# Fitting a minibinder to a hotdog fold thioesterase

An aspartate sits on a loop just past a helix in the hotdog fold thioesterase from Sulfuracidifex metallicus, offering a negative charge beside a stretch of greasy side chains. This protein is our target, and we approach it with an 81-residue minibinder.

The target sequence: MTFLKCFLFLNWHLDLLSDVPNKESNISGLLGARVLRLDQGECEVEIPFKPELTRRGGVMNGGIISTAIDFTCGLAVSSVNDGIDQVTQELKVNFLEPMFKGPFKCHAKVIRKGKTTVVVYAEFVDSECRIGAVSLGTWFIIRDRKISSST

The starting binder: EHEFQLSDDYRLVVKEKDGKIYAIIYDKDGNLVDENSSKYRKSNNVARALVKIKIDGEKYIALVKMYDSGSQVPVQIIRLA

A model of the two together, with the target as the first chain:
């Protein structure tokens, strides 16, 4: 009984980071994302230019930019999340300039932390400091999971 | 104090002492690899800290949350460039 309770408890709250990368199953690996800084409510990520992540015309695909923003914002939210999990509720991205001069940087800053929601501002910039996108998004903080009701 | 298996080669121990959260890395032979701490912030009965650690020359942040009940200590490991 004691061993089973300890094992079940650990299974619910273990986060394991593999030291063996799997680029195909990892969004950070797909992007080539490098986390430069993570502080309470702030995150900075560097993204290389990858030709396979472009659209016709040789510029970064807008969906890929949005993915980089969601990834960076998610880490910033994680650093202030006092619940058990989080989900993206809303992400609005305004694309301002074509992005083709890598490396790129994504900067995310939590601008409001409530009990239920977190509002995050982000910018995506190129190597010449041109702002390619700005974003405002909302994350839900999950504070409980009802296993019998969440089926 | 809670222990986590990070990989086949490393274990993580987290504990709270004197307003700080500690993250301690051992290899599979029980040798100390790294130990660090950070002051935590507390809200909603959860103590949260970002603890910088190093394994094999690579930098990581252990994002640690400790609930007042002591029943839950979720940890997220983020590699830094």
């Amino acid at each position: 009984m004691t061993f089973l309770k300890c094992f079940l408890f650990l299974n619910w709250h273990l986060d394991l980071l593999s030291d063996v990368p799997n680029k195909e199953s990892n969004i950070s690996g797909l992007l080539g994302a490098r986390v430069l800084r993570l502080d309470q409510g702030e995150c900075e990520v560097e993204i290389p230019f990858k030709p396979e992540l472009t659209r016709r015309g040789g510029v970064m695909n807008g969906g890929i930019i949005s993915t980089a923003i969601d990834f960076t914002c998610g880490l910033a939210v994680s650093s202030v999340n006092d619940g058990i999990d989080q989900v993206t509720q809303e992400l609005k991205v305004n694309f301002l300039e074509p992005m083709f001069k890598g490396p790129f940087k994504c900067h995310a800053k939590v601008i409001r932390k409530g009990k239920t929601t977190v509002v995050v501002y982000a910018e995506f910039v190129d190597s010449e400091c041109r702002i390619g996108a700005v974003s405002l998004g909302t994350w839900f903080i999950i504070r409980d999971r009802k296993i019998s009701s969440s089926t | 104090e809670h222990e986590f298996q990070l990989s086949d080669d490393y274990r993580l121990v987290v504990k709270e002492k004197d307003g700080k959260i500690y993250a301690i890395i051992y290899d599979k032979d029980g040798n100390l690899v790294d130990e660090n701490s950070s002051k935590y912030r507390k809200s909603n009965n959860v103590a949260r800290a970002l603890v910088k650690i190093k394994i094999d020359g690579e930098k990581y942040i252990a994002l640690v949350k400790m609930y007042d009940s002591g029943s839950q200590v979720p940890v997220q490991i983020i590699r830094l460039a």

That aspartate is the target's D82. Every structure and verdict here comes from computation, with no affinity measured. Each round mutates the binder and compares the result with the current lead, which is initially the starting design.

## Round 1: F4V/S43D/L63Q/I77F

The binder's S43 hydrogen-bonds to target D82, L63 rests on target S78 and S79, I77 meets target L17, and F4 grazes target H13. Is the prediction a gain, a loss or no change?

A loss. The new V4 reaches target W12 and Q63 hydrogen-bonds to target S78 and S79, but F77 leaves target L17. The binder's D43 also puts a negative charge beside target D82. Repulsion is a plausible cause, though nothing isolates it.

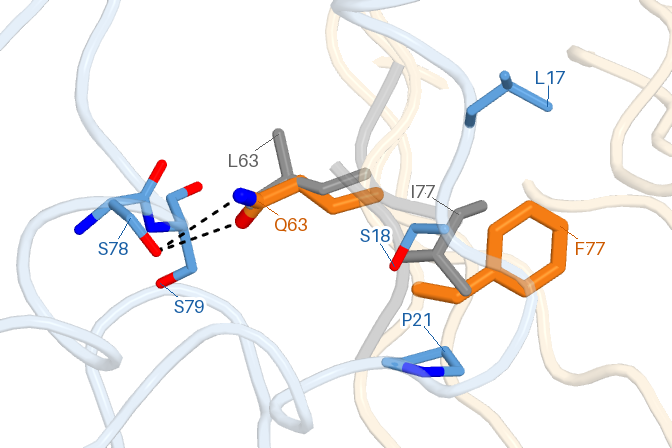
L63Q and I77F near target L17, P21, S78 and S79, with old side chains gray, new ones orange and target residues blue. In every panel, a dashed line is a polar contact in that particular model; the text follows the consensus of the predictions, so the two can differ.

## Round 2: Y10F/N44L/L63F/Q72N

On the binder, N44 leans on target D82, L63 covers target S78 and S79, Q72 brushes target F9, and Y10 has no lasting contact. Is this variant a predicted improvement?

No, it's a big step backward, and no reliable complex emerges. Leucine may be a poor neighbor for the target's aspartate, or phenylalanine too bulky at binder position 63, but these are guesses.

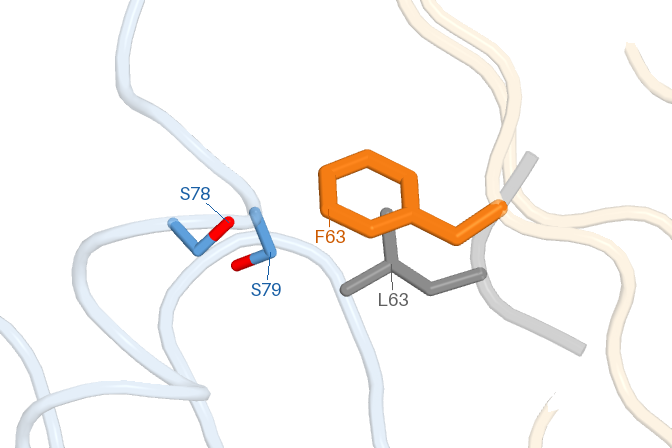
L63F beside target S78 and S79.

## Round 3: F4L/S43G/K65R/R79M

The binder's S43 hydrogen-bonds to target D82, and K65 to the backbone of target N81. Its F4 and R79 only skim target H13 and V35, respectively. Good or bad for modelled binding?

Very bad. The binder's G43 and R65 keep only faint contacts, L4 has no steady partner, and M79 still skims target V35. The binder moves, and its R48 loses hydrogen bonds to target Q40 and S79. This broad loss of polar contacts may explain the drop.

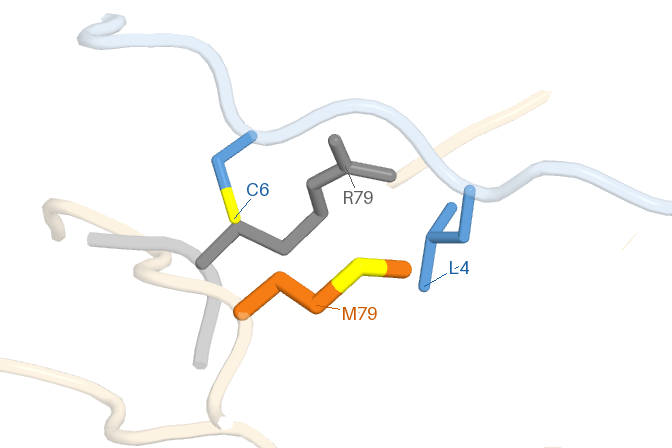
R79M with target L4 and C6.

## Round 4: S43P/Y60I/Y67W/V75H

Binder Y67 hydrogen-bonds to the backbone of target G83 and lies against target I84. Binder S43 bonds to target D82, Y60 touches target L17, and V75 grazes target H13. Is the mutant expected to bind worse?

Yes, much worse, with no trustworthy placement on the target. Proline lacks serine's hydroxyl and tends to disrupt strands, so S43P is one suspect among several.

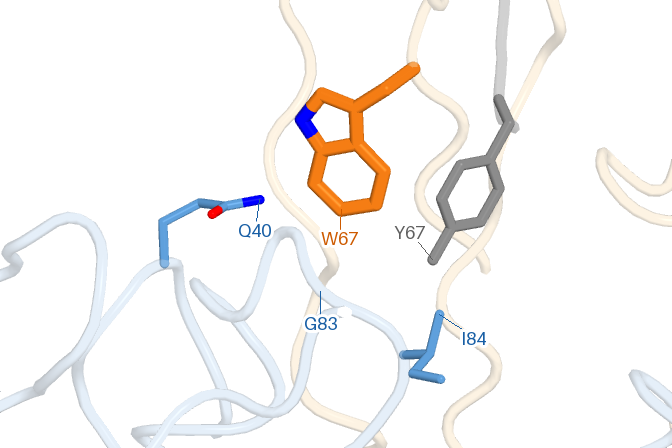
Y67W laid onto the earlier design's pose, near target Q40, G83 and I84.

## Round 5: V73A

The binder's V73, on strand 8, has no consistent target contact. Were it alanine, how would the binder fare in the model?

Likely on par with the current lead, which stays. Alanine finds no partner either. As the binder resettles, its K65 takes over from Y67 in bonding to target G83, and its Y60 leaves target L17. This side chain seems to contribute little here.

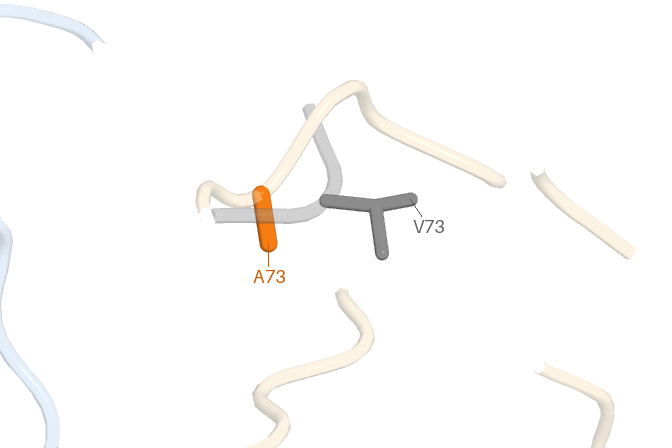
V73A, with no target residue close enough to draw.

## Round 6: R79M

The binder's R79, also on strand 8, only brushes target V35. Is methionine a good idea or a bad one?

Neither, really: predicted binding holds steady, and the mutation is not kept. The new M79 settles against target F7, while binder Y60 slips off target L17, perhaps an even trade. This suggests R79M alone does not account for round 3.

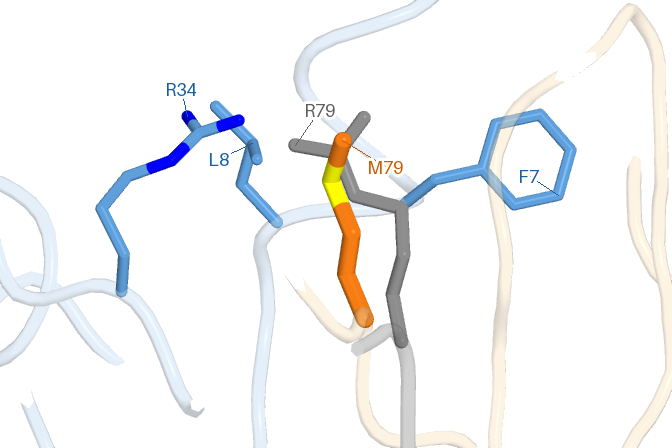
R79M among target F7, L8 and R34.

## Round 7: R48M

From strand 6, binder R48 hydrogen-bonds to target Q40 and the backbone of target S79, and stretches across target V80 and D82. Does the model see a gain, a loss or no change?

No real change, so the current lead stands. Methionine still covers target V80 and D82, and binder R41 picks up a hydrogen bond to target Q40, although binder L50 loses target S79. A long side chain may matter more here than a charge, at least when a neighbor can compensate.

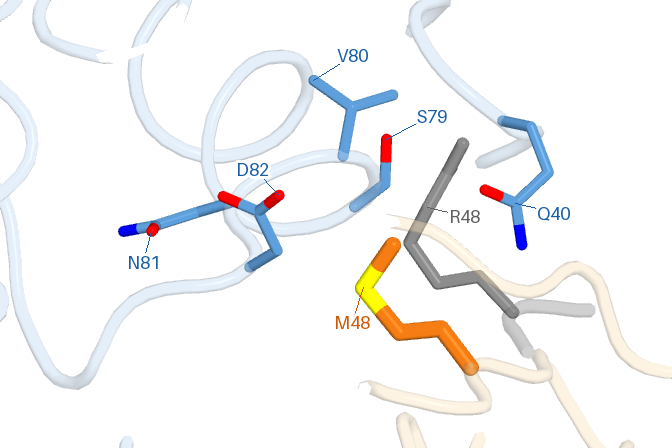
R48M beside target Q40, S79, V80 and D82.

## Round 8: L6I/L50V/L63I/V75L

Binder L50 spans target L38, D39, Q40 and S79, and L63 sits on target S78 and S79. Binder L6 and V75 lightly touch target L17 and H13, respectively. Does this set improve on the current lead?

No, predicted binding falls sharply. The new I6, I63 and L75 find target L17, L38 and L16, in that order, but V50 retains only target S79. The binder shifts, and its R41 and R48 let go of target Q40. Valine may be too short to fill leucine's place, though it is not tested alone.

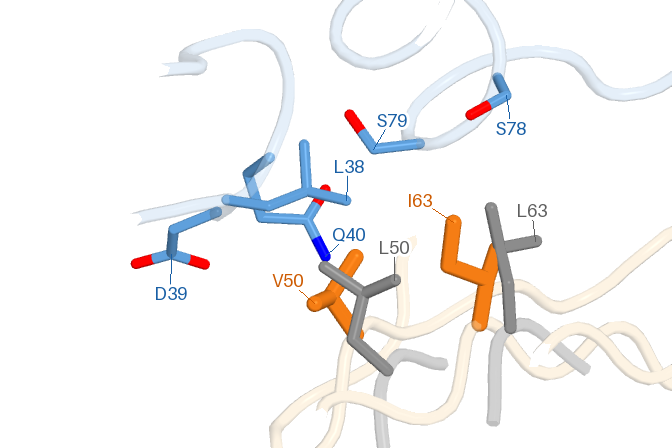
L50V and L63I against target L38, D39, Q40, S78 and S79.

## Round 9: I77P

The binder's I77, within strand 8, rests against target L17. Is proline good or bad for predicted binding?

Bad. Proline makes no steady contact, and the binder repositions. Its R79 gains target N22, but Y60 leaves target L17 and L50 leaves target Q40 and S79. With no backbone NH to donate, proline probably suits this strand poorly, besides giving up a hydrophobic contact.

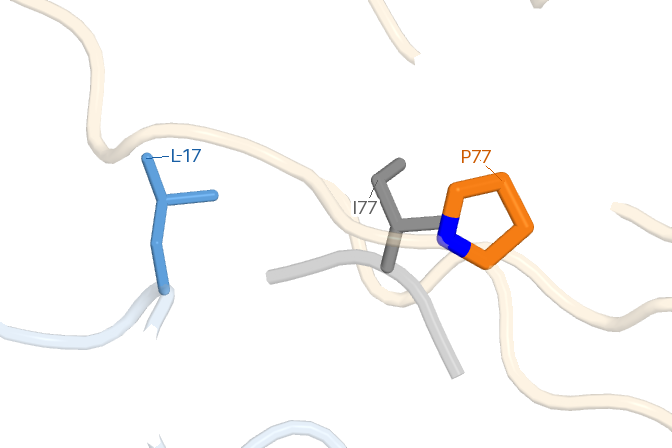
I77P next to target L17.

## Round 10: Q76E

Binder Q76 is in light contact with target L75 and S78. Is glutamate expected to make a worse binder?

Yes, it binds worse in the model. The new E76 only grazes target S78, while binder K65 gains a bond to the backbone of target G83 as the complex adjusts. These contacts don't explain the loss, though a partly buried charge could be costly.

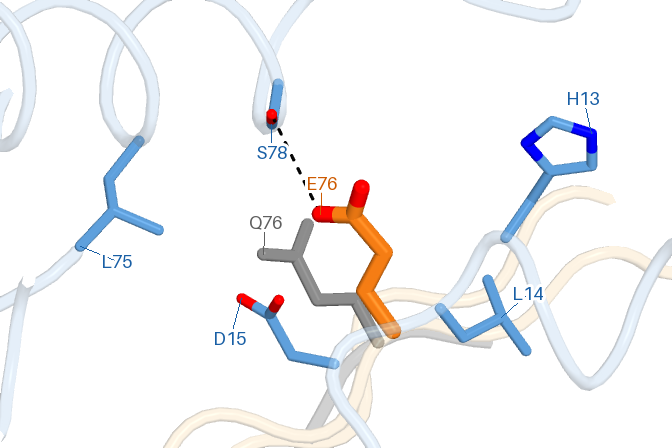
Q76E near target H13, D15, L75 and S78.

## Round 11: R48K/G70A/V75I/A81V

Binder R48 engages target Q40, S79, V80 and D82. The terminal A81 touches target R34 and pairs backbones with target V35. Binder V75 skims target H13, and G70 has no regular partner. How would this variant fare?

Likely far worse than the current lead, as the model cannot place it convincingly. Since methionine is tolerated at binder position 48, losing arginine seems an incomplete explanation. Crowding at the terminus or strain in the binder's glycine loop may contribute.

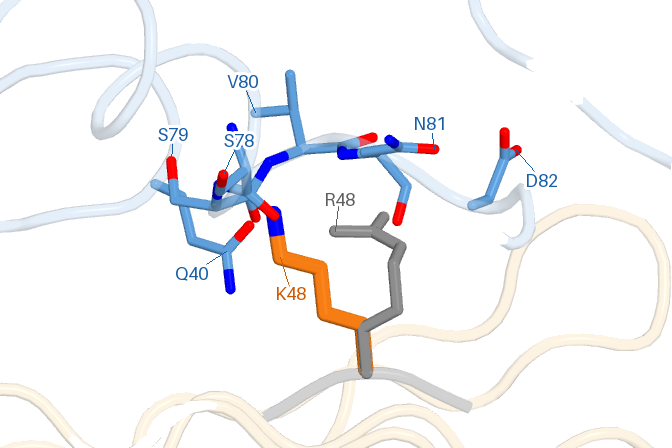
R48K laid onto the earlier design's pose, near target Q40, S79, V80 and D82.

## Round 12: Y67F

The binder's Y67, on strand 7, lies against target I84 and hydrogen-bonds to the backbone of target G83. Is dropping its hydroxyl a good idea or a bad one?

A good idea: predicted affinity rises, and Y67F becomes the current lead. The ring now sits against target G83 and I84, and after some movement binder K65 bonds to the target's G83 backbone. That bond also appears in rounds 5 and 10 without benefit, so the gain may owe more to a nonpolar ring fitting this loop.

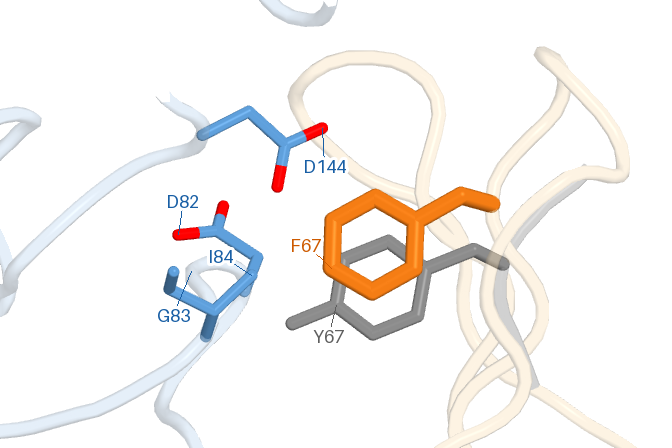
Y67F beside target D82, G83, I84 and D144.

## Round 13: V46I

In the current lead, binder V46 on strand 6 nestles against target D82. Does an extra carbon bring a predicted gain, a loss or no change?

A loss. Isoleucine contacts target G83 instead, and the binder slides so that its S43 presses against target D82. The larger side chain may disturb a snug fit around the aspartate.

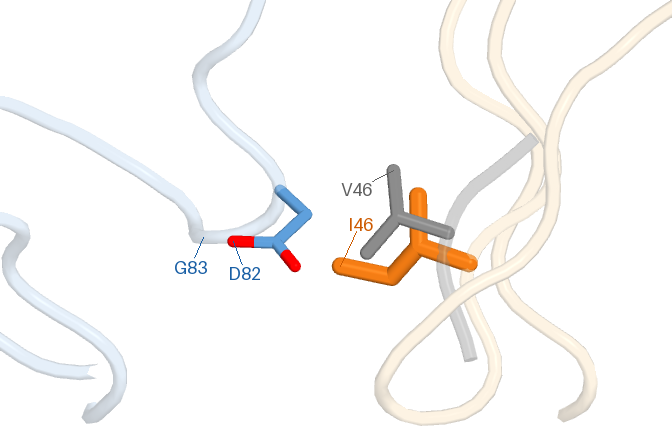
V46I with target D82 and G83.

## Round 14: L50E

Binder L50, further along strand 6, covers target L38, D39, Q40 and S79. Is glutamate a modelled improvement?

No, it's a long way backward. The new E50 bonds to the backbone of target Q40 but sits close to the negative target D39. The binder shifts, its R41 replaces R48 in bonding to target Q40, and its L63 reaches target L38. Charge repulsion and lost hydrophobic cover probably both hurt, and the latter would also fit the valine in round 8.

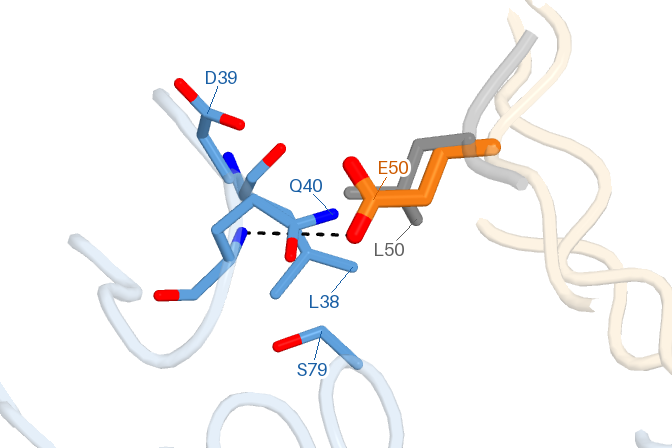
L50E facing target L38, D39, Q40 and S79.

## Round 15: E3L/V46L/L80A/A81P

At the binder's tail, L80 leans on target V35, while A81 touches target R34 and pairs backbones with target V35. Binder V46 meets target D82, and E3 has no stable contact. Good or bad for computed binding?

Very bad, and no credible complex forms. Proline cannot donate a backbone hydrogen bond, alanine offers less surface, and V46L enlarges a position where isoleucine already disappoints. Any of these could contribute.

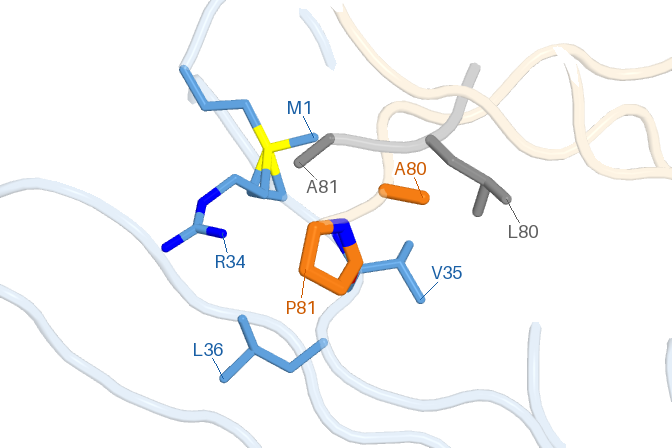
A81P and L80A near target R34, V35 and L36.

## Round 16: L63I/Q72L/P74S/I78V

Binder L63 rests on target S78 and S79, and I78 on target V35 and L38. Binder Q72 brushes target I84, while P74 has no steady partner. Is this a worse binder in the model?

No, it is predicted to bind better, and all four mutations join Y67F in the current lead. The new I63 contacts target L38 and S78, V78 fits among target V35, L38 and L75, L72 finds target L17, and S74 skims target L16 and L17.

As the binder moves, its V75 pairs backbones with target L16. Removing proline may free strand 8 to align with the target's strand, but no mutation can take sole credit. L63I also appears in round 8's loss, so its surroundings seem to matter.

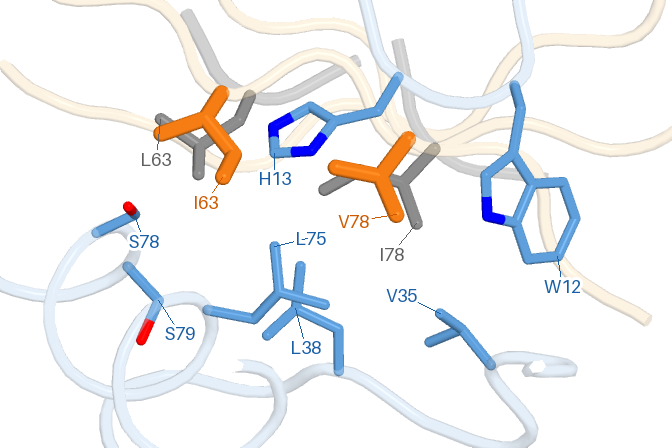
I78V and L63I among target V35, L38, L75, S78 and S79.

## Round 17: F4L

In the current lead, binder F4 on strand 1 lies across target L16 and S18. How would leucine fare there?

Likely worse than the current lead. Leucine holds no steady contact and the binder shifts. Its K65 and V73 gain target S78 and I84, respectively, but K65 and F67 lose target G83, and R48 comes off target D82. The ring probably supplies reach that leucine lacks.

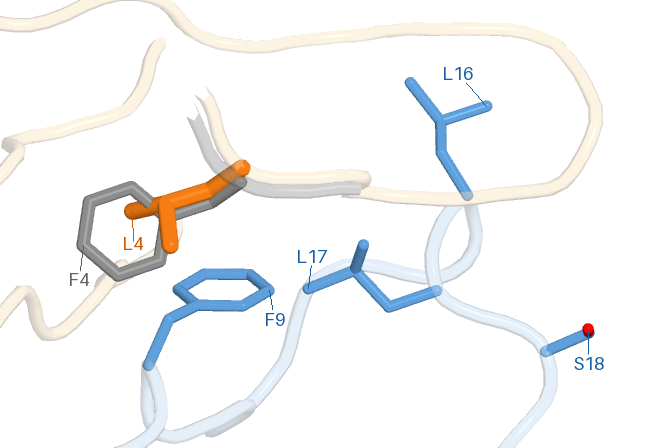
F4L near target F9, L16, L17 and S18.

## What this target wants

The best design is the one from round 16, carrying L63I/Y67F/Q72L/P74S/I78V. It is predicted to bind far better than the start, with a confidently modelled interface.

Its sequence: EHEFQLSDDYRLVVKEKDGKIYAIIYDKDGNLVDENSSKYRKSNNVARALVKIKIDGEKYIAIVKMFDSGSLVSVQIVRLA

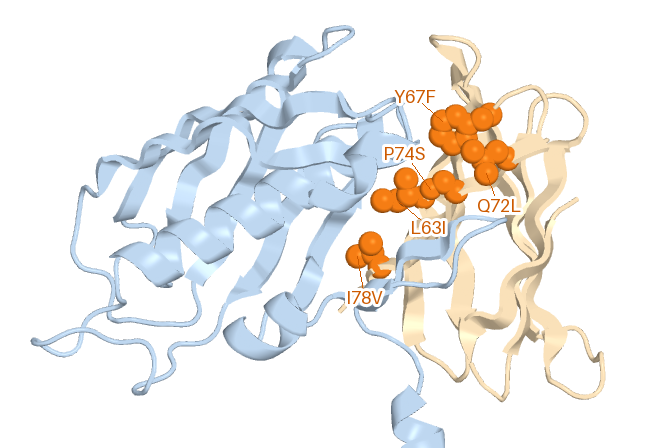
The whole final complex, with the target pale blue, the binder pale orange and side chains that differ from the start as orange spheres.

The predictions favor a binder strand running alongside the target's. Binder V73, V75, I77 and R79 pair backbones with target S18, L16, L14 and W12, respectively, and binder A81 pairs with target V35. A neutral Q76 on the binder hydrogen-bonds to target H13 and S78.

They also favor aliphatic side chains around target V35 and L38, supplied by binder L50, I61, I63, V78 and L80, with binder L72 on target L17. Phenylalanine suits binder position 4, over target L16 and S18, and position 67, against target G83 and I84.

Around target D82, the preferred design keeps hydrogen-bonding S43 and N44, a compact V46 and a long side chain at position 48, where arginine and methionine fare alike. Binder K65 bonds to the backbone of target N81 and G83.

The predictions argue against proline at binder position 77, glutamate at 50 or 76, extra bulk at 46 and a smaller side chain at 4. An acid facing target D82 also looks risky, although that evidence comes only from combined mutations.